# Side-chain changes in a nanobody against chorismate mutase

The target was a bacterial chorismate mutase: MKAVRGATVSTGNTENEILDATKELLEKILEVNNIESTKIVSVIFTSTSDVTACFPGKAVREMGFTDISVIDTLAPYIKDDIPLCIRLLLYVNTDTKLNHLYLREAKKLRPDR

The starting nanobody, numbered sequentially along its chain, was: EVQLVESGGGLVQAGGSLGLSCSASGLISSKYSMGWYRQAPGKQREFVARIFRDGDIYYADTVKGRFTISRDNAKNTVYLQMNSLKPEDTAVYYCSSFVKKAKYYWGQGTLVTVSS

Predicted structure:
């Protein structure tokens, strides 16, 4: 089992904006890494405190991934962090190398770790 | 039946350039996410580049700035232009398509050898 990291930002603090950003992130990380949904073990979301309109993890169920364990958490407060940032840690039942994915303004987080 | 056929592989000197093509049949490549992956002898297959359905493009860090993915909708073909090639780029290069319900299609691969 391996883990892969991803991050994006929401365009605003509404349910639709948060879900659109989260769905985009999850879809693209699956596509880059050729992950079949049956291989996903769990997803841990961590979001900045300004993400309040819905749980990003709701996007997982809306995409039809109903058998995956999902938890939404609050990111630690870090001065100068990216606003409206949605991060995930995806656990996958695979032995292949996984590629981390950083979208939108979260591309600033691309440096290793 | 979906088929992806890579071509354009060969022997090239370090610092040189090579263009790969992936011809698709059984699907319209512009409607799906298309990508390039590579596998060196004794190593796992690794991501190189992907062009998403919405046109966004993503590259592996090891090839960013040297490789360019593109597609030609009229020819139903996806390209990988490889510049400034290094010996560590030596691999079998595979074309991949993501279609629906996490179904992935793979080509048979084309060998690229970069000599020092």

All structures and binding effects described here came from model predictions, not from experiments.

## F52→A

In CDR2 of the starting nanobody, the first template, F52 lay against the target's helical residues K28, E31 and V32. Replacing it with alanine was predicted to diminish binding sharply. The model could no longer place the nanobody reliably, probably because a methyl group could not cover the surface that the ring had occupied.

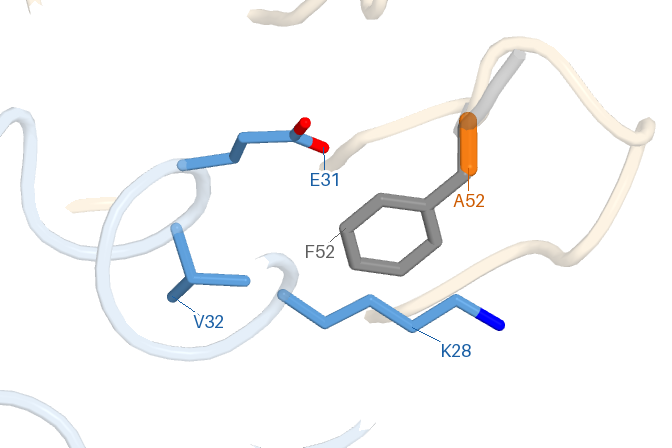
F52→A overlaid on the template's pose near target K28, E31 and V32, with the old side chain gray, the new one orange and target residues blue. In every panel, a dashed line is a polar contact in that particular model; the text counts only contacts that most of the models share.

## S33→P and R53→G

S33 in CDR1 formed a hydrogen bond to target E31, which R53 in CDR2 only grazed. With proline and glycine in their places, computed binding fell steeply. No dependable pose emerged. Proline lacks serine's hydroxyl, and both new residues can alter a loop's shape, so either change could have been responsible.

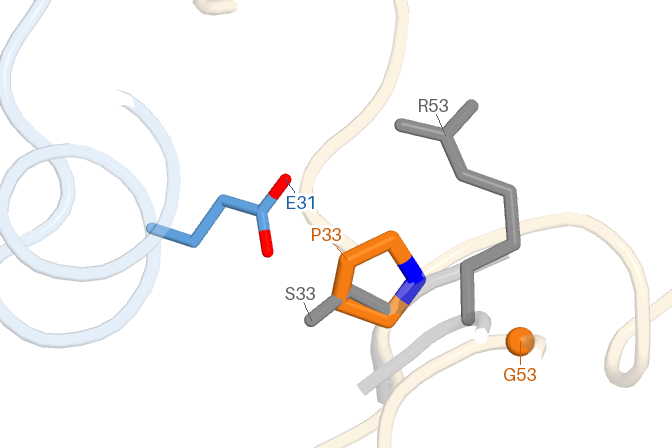
S33→P and R53→G overlaid on the template's pose beside target E31.

## F98→L and Y104→V

This mutant carried two CDR3 changes. F98 had rested on target E31, while Y104 had touched target N34 and I35 and hydrogen-bonded to the backbone of L30 and I35. Predicted affinity was higher, and the mutant became the template.

L98 reached target L30, E31, I35 and E36. V104 gave up the tyrosine's hydrogen bonds but sat against N34 and E36, bonding to E36 through its own backbone. The binder's R50 and S96 gained hydrogen bonds to N34 and its S33 settled against E31, while its Q44 lost a bond to the backbone of target K97. The smaller side chains may have let CDR3 fit more closely, though their separate contributions were unknown.

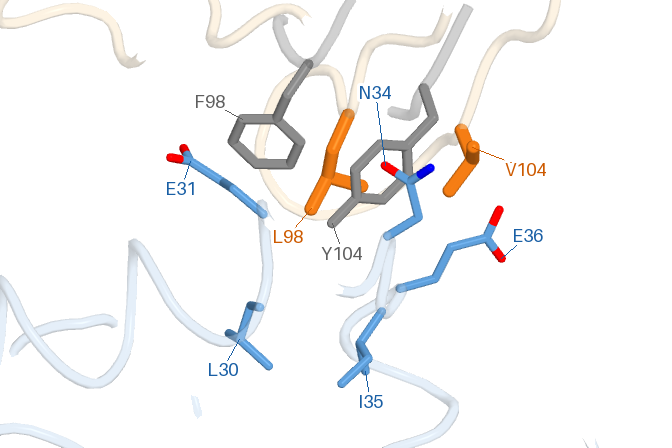
F98→L and Y104→V with target L30, E31, N34, I35 and E36.

## Y58→S and L98→V

Y58 in CDR2 contacted target V32 and L101 and hydrogen-bonded to target R110 and the backbone of H100. L98 lay among target L30, E31, I35 and E36. Shortening both made the nanobody far less likely to bind, by the model.

S58 hardly reached V32 and L101, and V98 retained only E31. The binder's K101 also lost its contact and salt bridge with target E27 and its backbone-to-backbone bond with S37. Both shorter side chains apparently left surface uncovered, but the cost could not be divided between them.

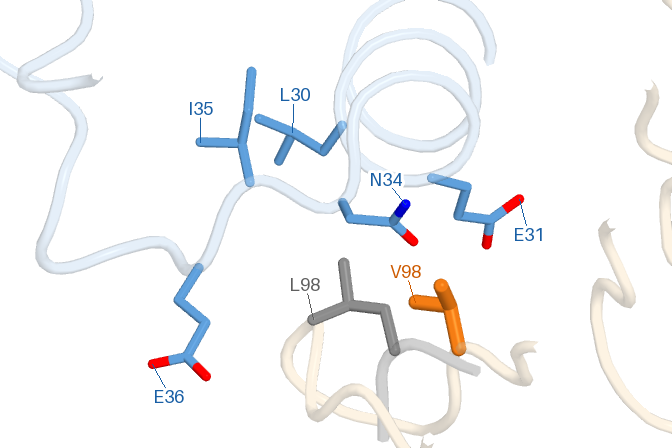
The L98→V change with target L30, E31, N34, I35 and E36.

## F52→A and S97→F

Here alanine replaced the F52 ring that covered target K28, E31 and V32, and phenylalanine replaced S97, a CDR3 residue that brushed target N34. Predicted affinity was much lower. The model found no convincing arrangement of the complex. F52→A alone had done the same to the starting design, so little could be learned about F97 except that it offered no rescue.

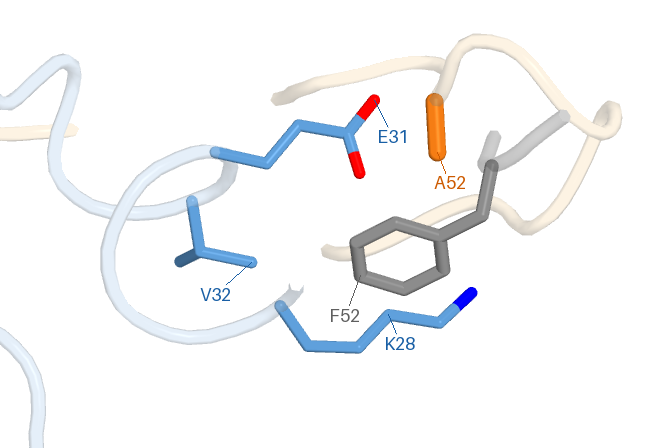
The F52→A change near target K28, E31 and V32.

## V99→D

The binder's V99, in CDR3, had no lasting contact with the target. With aspartate there, computed binding went down.

D99 made no lasting contact either. Elsewhere, the binder's A102 moved against target E36 and S37, but its Y37 lost a hydrogen bond to N34 and its K101 lost both contact and salt bridge with E27. The effect seemed indirect: the new charge may have shifted the loop or been unwelcome near an acidic target surface.

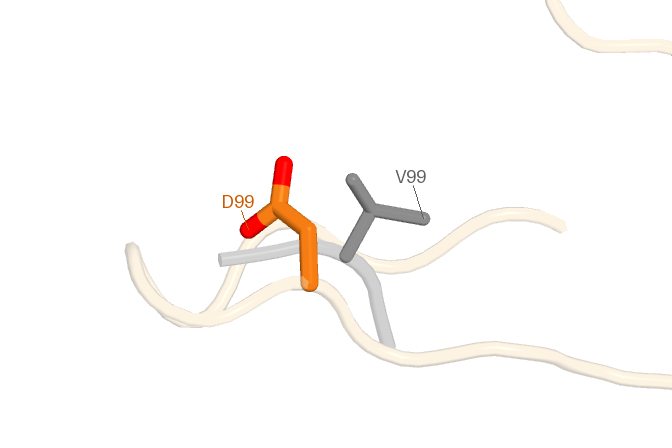
V99→D, with no target residue close enough to be drawn.

## S33→A and F52→M

S33 touched and hydrogen-bonded to target E31, and F52 spanned K28, E31 and V32 on the same helix. Changing them to alanine and methionine was predicted to diminish binding greatly. The pose became uncertain. A hydroxyl and an aromatic ring had been removed together, and this mutant could not show which mattered more.

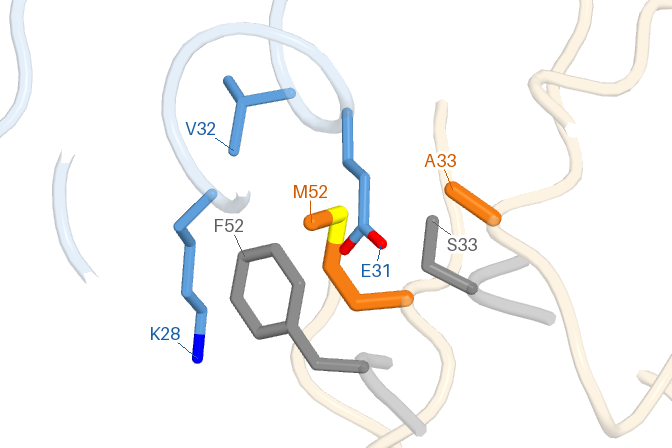
S33→A and F52→M with target K28, E31 and V32.

## F52→M

Methionine was next introduced alone, replacing the ring over target K28, E31 and V32. Computed binding again dropped steeply. With no reliable pose even when S33 was intact, this change was sufficient to explain the preceding result. Methionine is large and hydrophobic, so the site probably needed the flat, rigid shape of phenylalanine as well.

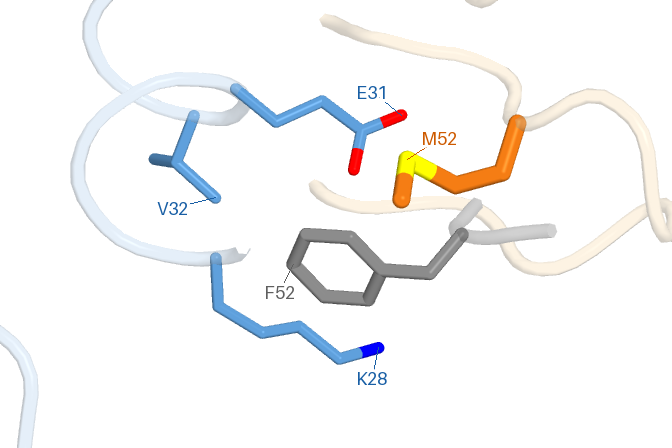
F52→M beside target K28, E31 and V32.

## S33→T

Threonine added a methyl group to S33, the CDR1 residue hydrogen-bonded to target E31. By the model, this mutant was much less likely to bind. It could not be positioned with confidence, although the hydroxyl remained. The branch may have crowded its neighbours or turned the hydroxyl away from the carboxylate.

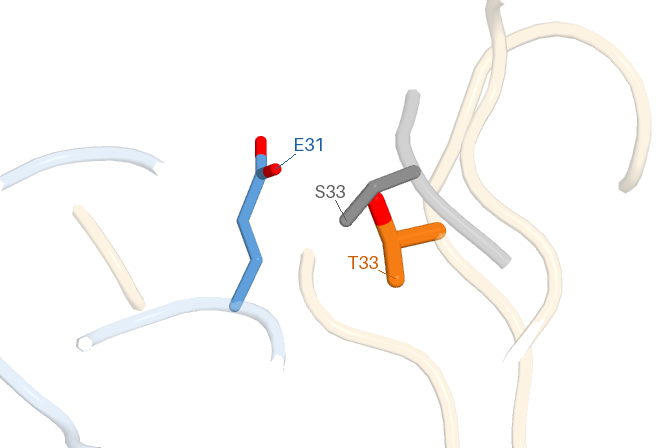
S33→T beside target E31.

## F52→R and S96→R

Arginine replaced both F52, which covered target K28, E31 and V32, and S96, which hydrogen-bonded from the base of CDR3 to target N34. Predicted affinity was far lower. No trustworthy pose was found, despite the glutamates available nearby for salt bridges. Losing the ring fitted the earlier results at position 52, but a bulky residue at 96 could also have interfered.

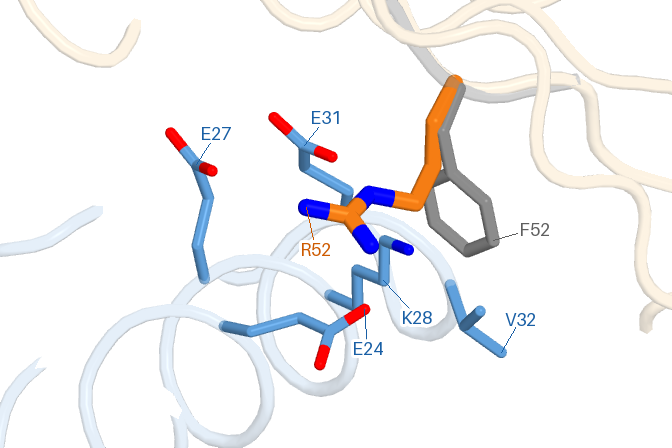
The F52→R change overlaid on the template's pose near target E24, E27, K28, E31 and V32.

## K101→L

The binder's K101, in CDR3, formed a salt bridge with target E27, touched E27, M63 and F65, and hydrogen-bonded to S37 through its backbone. A change to leucine was predicted to boost binding, and it was carried into the template.

Leucine kept the bonds to S37 and lay against target E27, L30 and E31, while the binder's L98 gained contact with N34. Nonpolar contact with L30 and the carbon portions of the glutamates was apparently worth more than the salt bridge. Exposed ion pairs often contribute little because water competes for both charges.

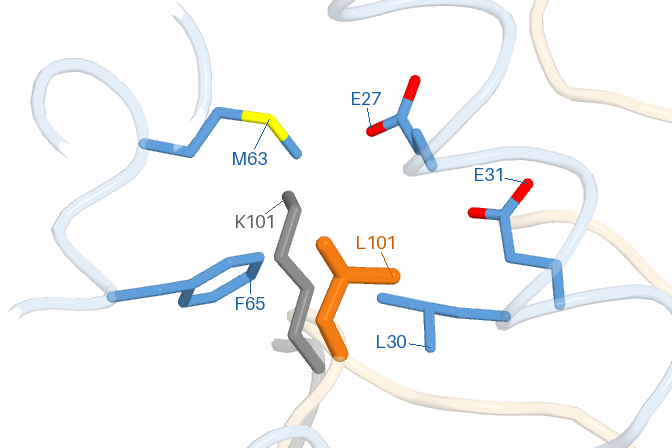
K101→L among target E27, L30, E31, M63 and F65.

## Y58→D and L101→K

Aspartate replaced Y58, which touched target V32 and L101 and bonded to the backbone of H100. The binder's own L101, lying on target E27, L30 and E31, reverted to lysine. Computed binding went down by a wide margin.

The model gave no settled pose. Lysine at 101 had already proved less favorable than leucine but had still allowed a defined complex. Exchanging the ring at 58 for a short, charged group therefore probably added to the loss, though that change was not tested alone.

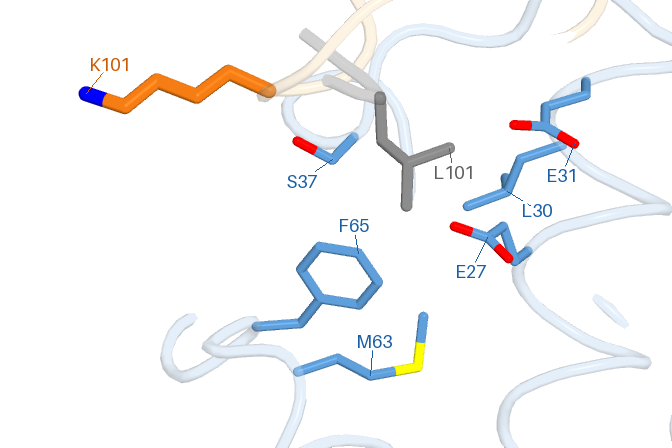
The L101→K change overlaid on the template's pose near target E27, L30, E31, S37, M63 and F65.

## L101→F

The binder's L101, with its side chain on target E27, L30 and E31 and its backbone bonded to S37, was enlarged to phenylalanine. Predicted affinity was about the same, and the template retained leucine.

The ring preserved those contacts and added target F65, while the binder's R53 lost a salt bridge with E27. The gain and loss may have offset each other. The site appeared to accept either hydrophobic shape.

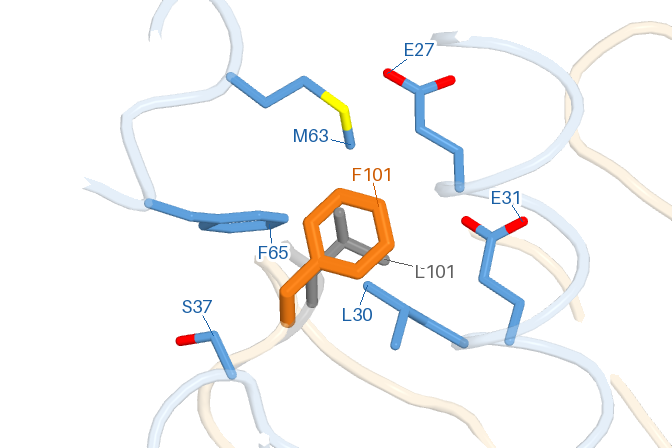
L101→F with target E27, L30, E31, S37, M63 and F65.

## Y58→N

Asparagine alone replaced Y58, removing the ring that met target V32 and L101 and the hydroxyl bonded to the backbone of H100. The model judged binding far less likely. It produced no reliable pose. Asparagine can form hydrogen bonds, but it presumably lacked tyrosine's reach and nonpolar surface, as did the serine and aspartate tried earlier.

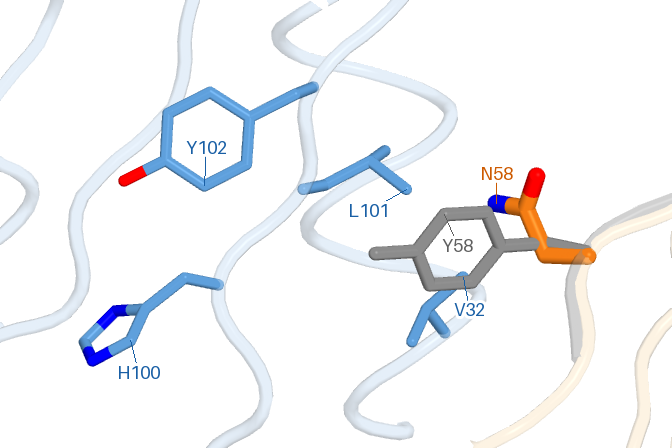
Y58→N overlaid on the template's pose near target V32, H100, L101 and Y102.

## R50→M

R50 in CDR2 lay along target E31 and V32 and hydrogen-bonded to N34 and the backbone of E31. With methionine there, computed binding went up, and this mutant became the template.

M50 kept the contact with E31 and V32 without either hydrogen bond. The binder's L101 gained target F65, and its D61 was no longer close to the similarly charged target D112. Its F52 lost contact with E31, and its L98 with N34. Methionine may have supplied the useful packing of arginine's long chain without the cost of partly burying a charge.

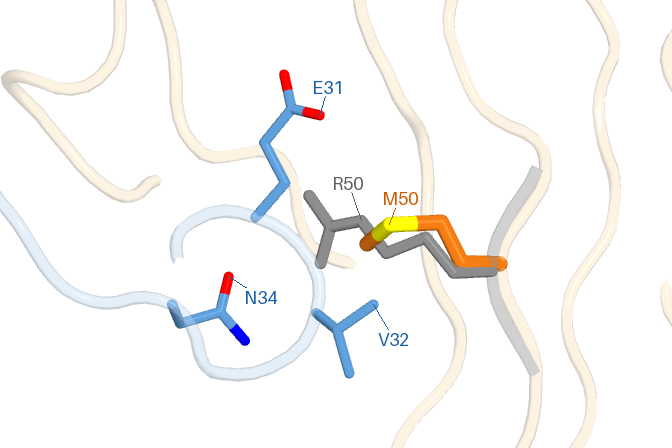
R50→M with target E31, V32 and N34.

## S33→Y and L98→F

This mutant enlarged both S33, the hydrogen-bond partner of target E31, and L98, which fitted among target L30, E31, I35 and E36. Together the changes were predicted to diminish binding severely.

Y33 touched E31 without the hydrogen bond, and F98 kept leucine's contacts and added N34. However, the binder's S96 lost its bond to N34, and its L101 lost the backbone bonds to S37. The added bulk may have pushed CDR3 out of position, though neither ring could be singled out.

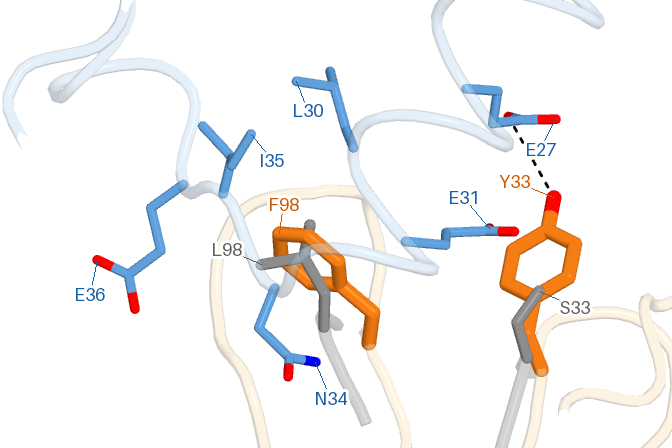
S33→Y and L98→F with target E27, L30, E31, N34, I35 and E36.

## A102→N

A102 in CDR3 only skimmed target E36 and S37. Changing it to asparagine left computed binding essentially unchanged, so alanine stayed. N102 was just as peripheral, and its amide apparently found no useful partner.

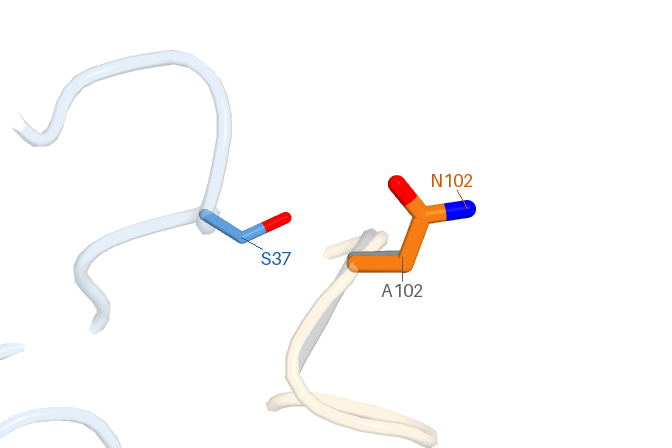
A102→N near target S37.

## The resulting nanobody

The best design was the R50→M mutant, which also carried F98→L, Y104→V and K101→L. Its predicted affinity was far higher than that of the starting nanobody, and its interface was modelled with confidence.

Its sequence was: EVQLVESGGGLVQAGGSLGLSCSASGLISSKYSMGWYRQAPGKQREFVAMIFRDGDIYYADTVKGRFTISRDNAKNTVYLQMNSLKPEDTAVYYCSSLVKLAKVYWGQGTLVTVSS

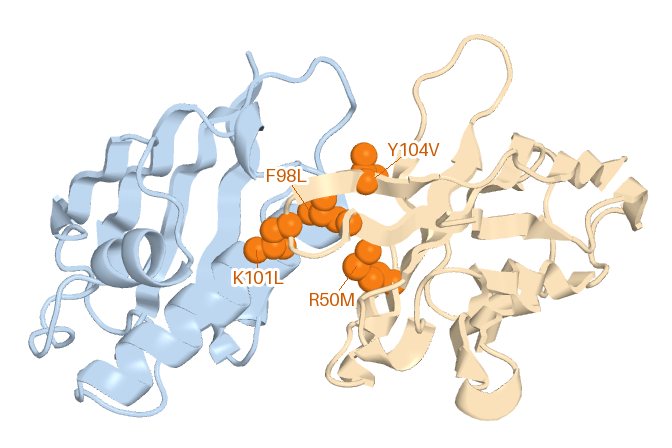
The final complex, with the target pale blue, the binder pale orange and side chains that differ from the start shown as orange spheres.

## What this target wants from a binder

The predictions favored close, largely nonpolar packing on the target's E27–S37 stretch, despite its many charges. On the binder, this meant methionine at 50 against E31 and V32, and leucine or phenylalanine at 101, with its backbone bonded to S37. Leucine at 98 and valine at 104 were favored as a pair.

The model also favored keeping three original binder residues: aromatic F52 over target K28 and V32, Y58 reaching target H100 and L101, and small, unbranched S33 bonded to target E31. Around them, the binder's Y37, S96 and W106 met target N34, while R53 paired with E27, D54 and D56 with K28, and D61 with R110. These supporting contacts were not tested individually.

The changes to avoid, by these predictions, were removing the ring at 52 or 58, adding even a methyl branch at 33, enlarging 33 and 98 together, and placing aspartate at 99. Extra contacts alone were a poor guide, and the favored designs preserved the hydrogen bonds to target E31 from S33 and to target S37 from the CDR3 backbone.